Interviewer: The binder covers a stretch of beta strands and neighbouring loops on a single-stranded DNA-binding protein from Planctomycetaceae. The target sequence is MASLNRVVLVGNLTRDIELRYTPNGTAVTDVPLAINRVWFDKSTNERKEETTFVDVTVWGRTAEVAGQYLSKGRPCLIEGRLTLDQWTDRESGQRRSRLKVIGESLQLLGGRPQIAAEHAGQPAPVTAG

The starting design, a helical minibinder, is DPYFDADRIEKILKEDLAYIREAEREGGNPALLMQLNMVRAVALMKIKGYKRSGGKDEKLKESIKTLFIAHQGLYKELREQMEEMRAQ

How do they meet?

Designer: The binder's second and third helices lie against target V8, V10, L77 and L109, while a loop and the binder's tail reach target V38 and F40. All structures and outcomes here are computed predictions, not measurements.

Interviewer: Does the binder mutation A41E compromise recognition of the target?

Designer: No, predicted recognition is unaffected. Alanine and glutamate both just graze target L109 from helix 2, so the charge probably stays clear of the interface.

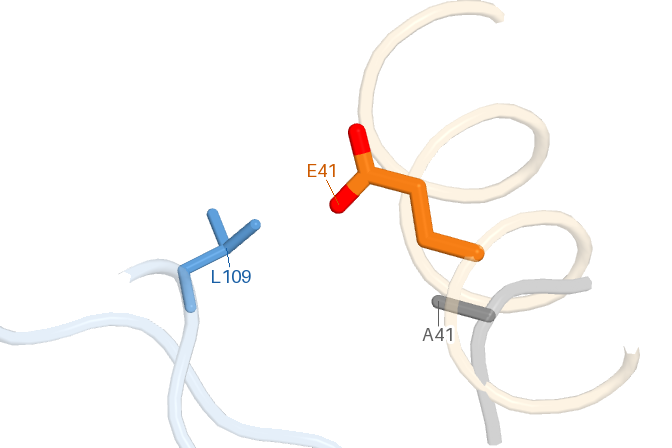
A41E beside target L109, with the old side chain gray, the new one orange and target residues blue. These views use one predicted model apiece and draw its polar contacts as dashes; the discussion ignores those that don't recur across predictions.

Interviewer: Would Q88H make the binder better?

Designer: Probably not; it looks unchanged in the predictions. The terminal glutamine rests on target F40, whereas histidine only brushes target K42. That F40 contact seems dispensable.

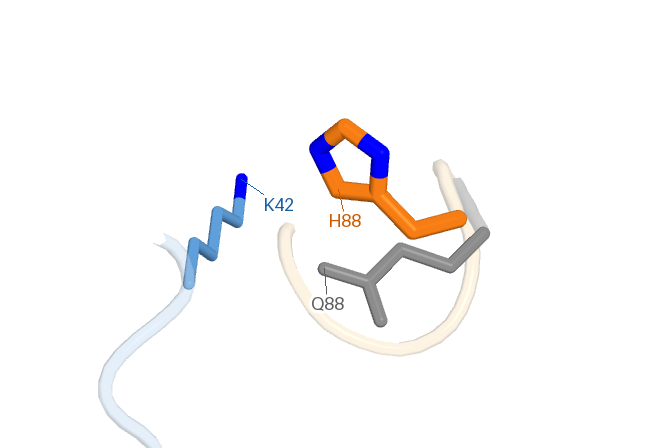
Q88H near target K42, with the old binder laid onto the new pose.

Interviewer: Is L17E an upgrade over the best design so far?

Designer: No, it's a predicted sideways move. Neither side chain makes lasting target contact from helix 1. Binder M38 loses target P75 and binder V42 loses target L109, without evident cost.

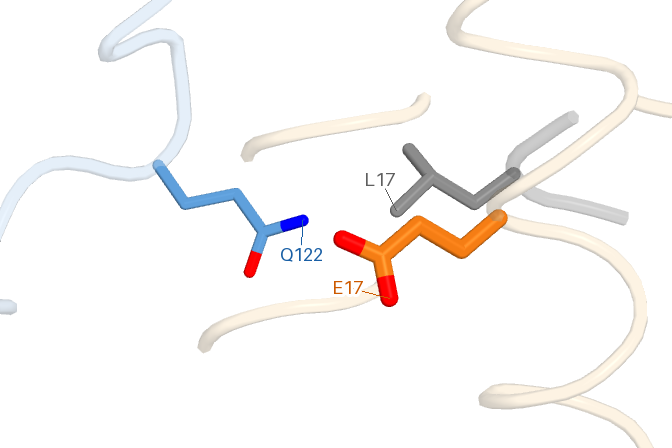
L17E with target Q122.

Interviewer: Does M38L compromise recognition?

Designer: Yes, predicted recognition suffers. The methionine in helix 2 nestles among target V10, P75, C76 and L109, and the leucine mutant has no reliable placement. This patch may need a long, flexible chain rather than a branched one.

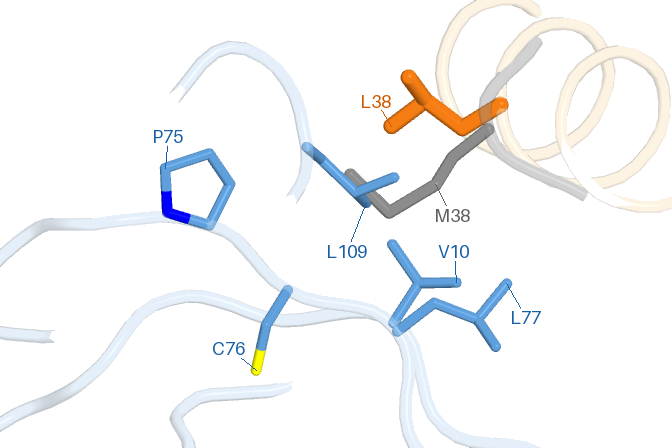
M38L among target V10, P75, C76, L77 and L109.

Interviewer: Would Q88N improve the binder?

Designer: Probably not; the prediction is about the same. The shorter amide only skims target F40 and N45, and binder L67 loses target V8. Again the tail appears tolerant.

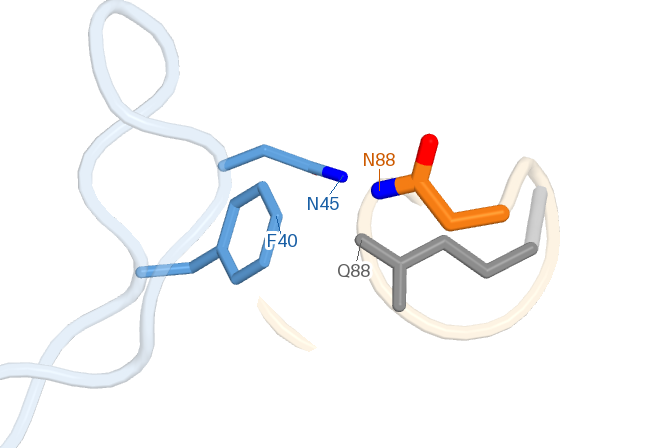
Q88N near target F40 and N45.

Interviewer: Is N29F an upgrade for binding?

Designer: Yes, it's a predicted upgrade, and becomes the best design so far. The loop asparagine touches target V38 and hydrogen-bonds to its backbone. Phenylalanine gives up that bond but spreads across target V38, W39, F40 and R47, a largely nonpolar surface that plausibly suits a ring. Binder Q81 also gains contact with target W39 and a hydrogen bond to the F40 backbone.

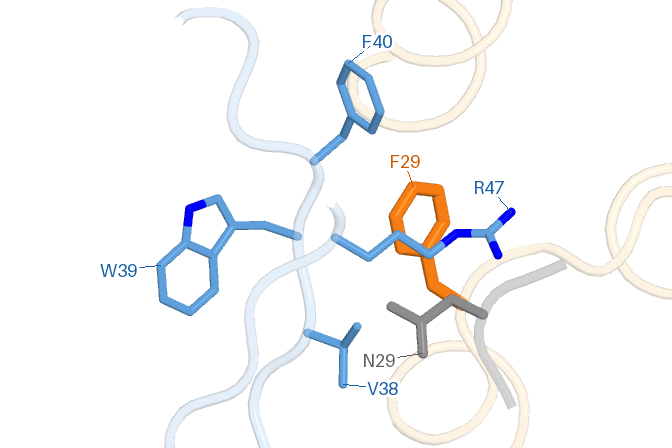
N29F against target V38, W39, F40 and R47.

Interviewer: Does M85K compromise recognition?

Designer: Yes, it's compromised in the model. Methionine in helix 3 leans on target F40, but lysine finds no steady partner, and binder G27 loses its backbone hydrogen bond to target R47. A positive charge probably fits poorly by that ring and arginine.

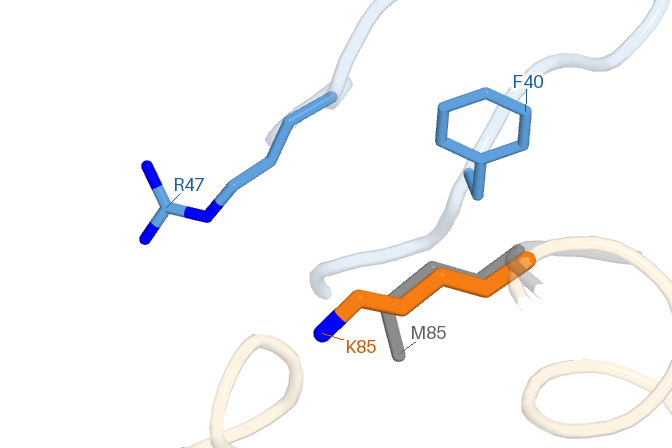
M85K near target F40 and R47.

Interviewer: Would K59S make the binder better?

Designer: Probably not; it looks level in the predictions. This helix 3 lysine only grazes target G129, and serine has no lasting contact, so little seems at stake.

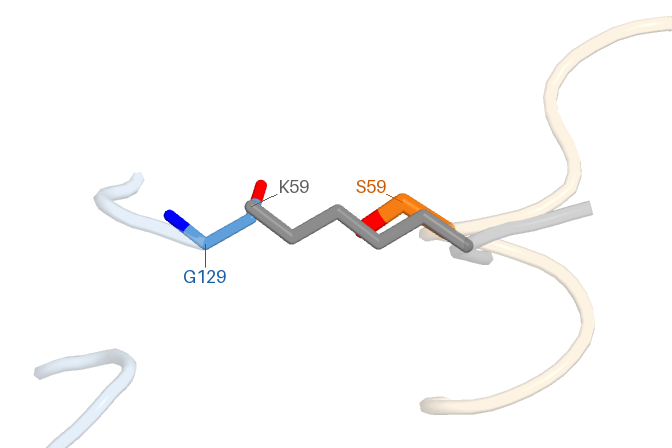
K59S with target G129.

Interviewer: Is L17E an upgrade now that the binder carries F29?

Designer: No, it's still a predicted sideways move. Both leucine and glutamate remain out of steady contact with the target.

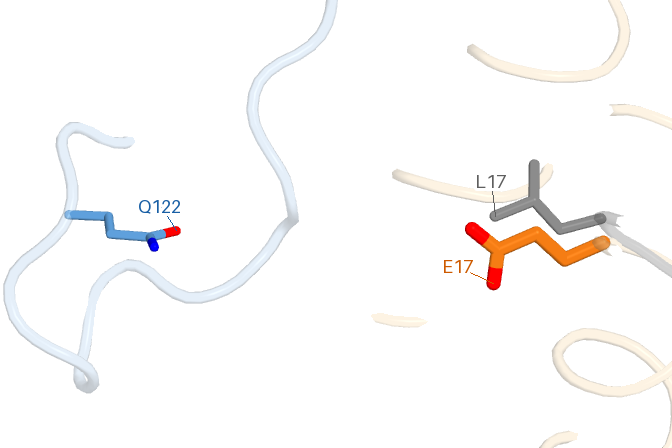
L17E with target Q122.

Interviewer: Does V42D compromise recognition?

Designer: No, predicted recognition improves, and the mutation is kept. Valine in helix 2 touches target L77, Q107 and P125; aspartate lies against target L109 instead, and the binder shifts. Binder L32 gains target V38, binder V39 gains V10, and binder M38 trades V10 for G110. Hydrogen bonds from binder G27 and Q35 disappear. Aspartate is an odd partner for leucine, so the new seating may matter more, but the contacts don't settle it.

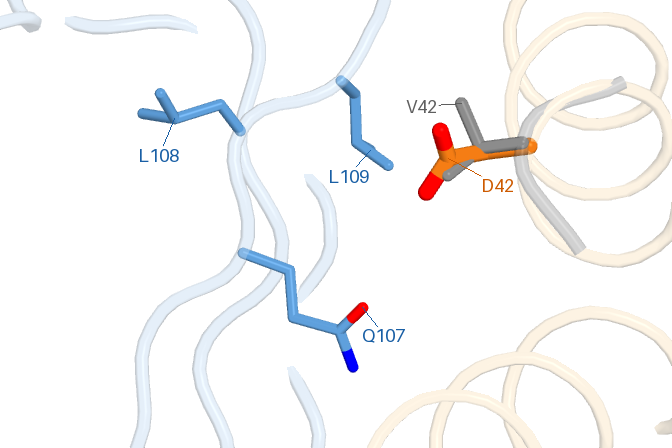
V42D near target Q107, L108 and L109, with the old binder laid onto the new pose.

Interviewer: Would L67I make the binder better?

Designer: Probably, yes; it's predicted to bind better and is carried forward. Leucine in helix 3 contacts target L77 and Q107. Isoleucine keeps only L77, while neighbouring binder T66 gains target V8. Branching nearer the backbone may seat the helix more snugly.

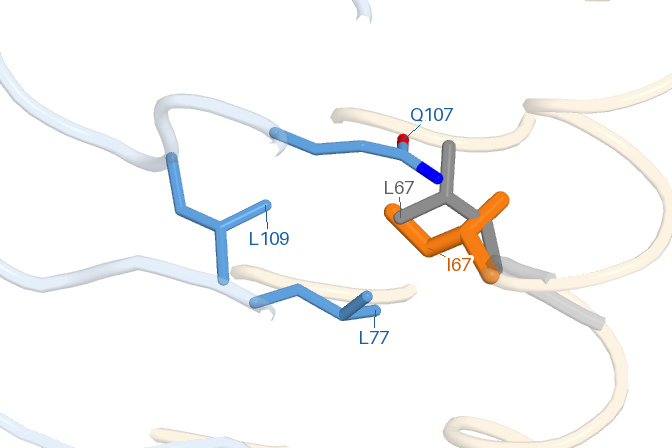
L67I near target L77, Q107 and L109.

Interviewer: Are T66V and E84V together an upgrade?

Designer: Yes, a predicted upgrade, and both are kept. In helix 3, threonine touches target V8, L77 and E79 and hydrogen-bonds to E79; valine retains just the L77 and E79 packing. Farther along, V84 gives up the salt bridge to target K42 but touches both K42 and F40. Binder M85 loses target R47. More nonpolar packing may help, though this mutant alone can't assign the credit.

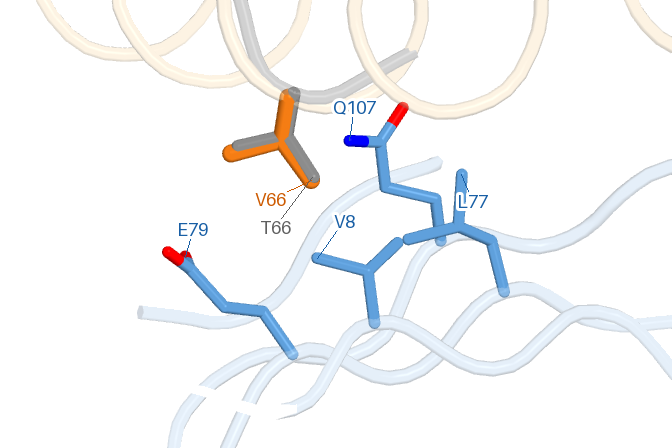
T66V near target V8, L77, E79 and Q107.

Interviewer: Do Q81N and V84E together compromise recognition?

Designer: No, modelled recognition is unaffected. N81 in helix 3 keeps target W39 and the F40 backbone bond, adding another to the V38 backbone. E84 restores the salt bridge to target K42. Binder G27 regains its bond to target R47, while binder F29 loses W39. The extra polar bonds bring no net gain, and neither mutation is kept.

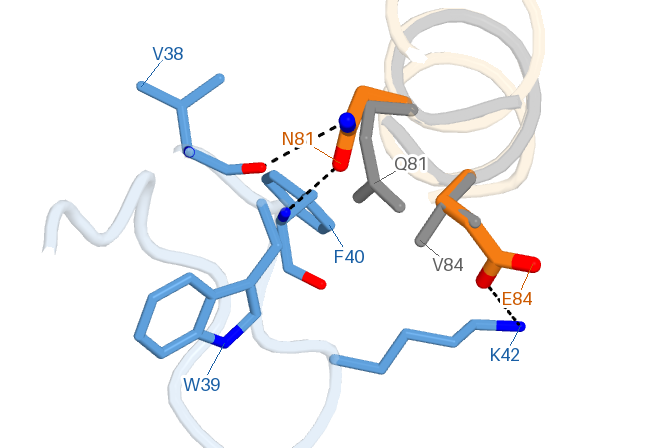
Q81N and V84E near target V38, W39, F40 and K42.

Interviewer: Would F29N make the binder better?

Designer: Probably not; it looks far worse in the predictions. Without the ring against target V38, W39, F40 and R47, no convincing pose emerges. The starting design manages with asparagine, so this later version seems to depend more on that anchor.

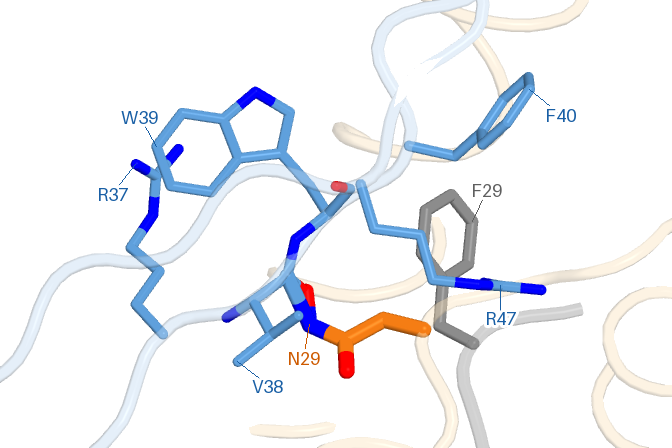
F29N near target R37, V38, W39, F40 and R47.

Interviewer: Is V84E alone an upgrade?

Designer: No, it's a predicted sideways move, so valine stays. Both residues touch target F40 and K42, and glutamate's salt bridge adds no evident benefit. That points to T66V as the likelier source of the earlier pair's gain, perhaps because a methyl suits target L77 better than a hydroxyl.

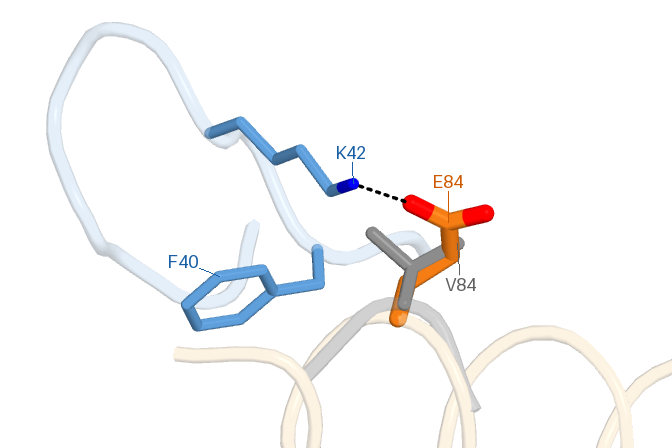
V84E near target F40 and K42.

Interviewer: Does A70V compromise recognition?

Designer: Yes, severely, according to the prediction. The helix 3 alanine lightly touches target V8, V10 and L77, and with valine the binder can't be placed confidently. Light contact needn't mean spare room: the extra methyls probably crowd the interface.

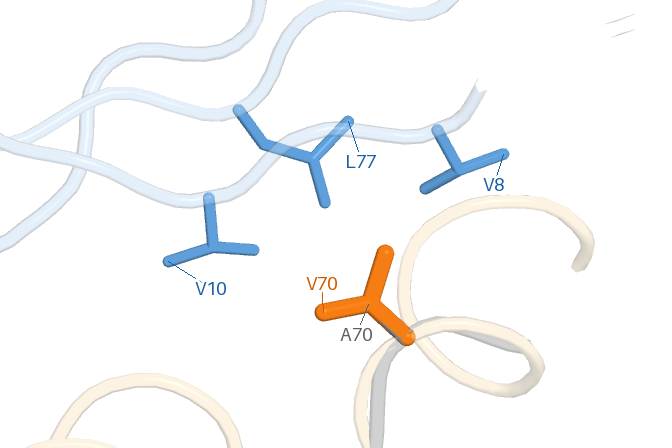
A70V near target V8, V10 and L77, with the mutant laid onto the earlier design's pose.

Interviewer: Would L36V make the binder better?

Designer: Probably not; the prediction hardly moves. Neither residue keeps contact with the target from this spot in helix 2.

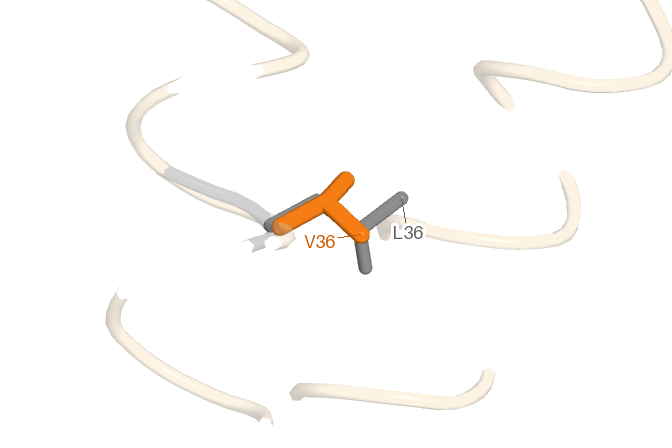
L36V, with no target residue close enough to be drawn.

Interviewer: Which design comes out best overall?

Designer: The one with N29F, V42D, T66V, L67I and E84V, predicted to bind far better than the start, with a confidently modelled interface. Its sequence is DPYFDADRIEKILKEDLAYIREAEREGGFPALLMQLNMVRADALMKIKGYKRSGGKDEKLKESIKVIFIAHQGLYKELREQMEVMRAQ

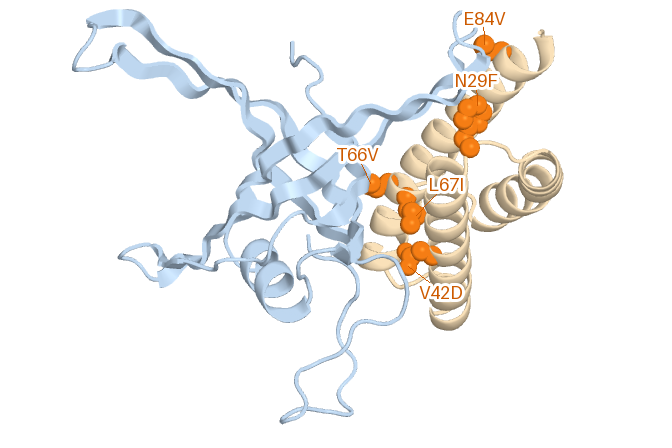
The whole final complex, with the target pale blue, the binder pale orange and side chains that differ from the start as orange spheres.

Interviewer: So what does this target want from a binder?

Designer: The predictions favor covering two patches. Around target V38, W39, F40 and R47, they favor an aromatic ring at binder position 29, methionine at 85 and an amide at 81 to bond with the target backbone. Around target P75, L77 and L109, they favor methionine at 38, branched nonpolar residues at 66 and 67, and a small alanine at 70. Aspartate at 42 is preferred to valine, possibly through the shifted pose.

Binder positions 17, 36, 41, 59, 84 and 88 tolerate the mutations tried. The predictions argue against losing the ring at 29, leucine at 38, lysine at 85 and extra bulk at 70.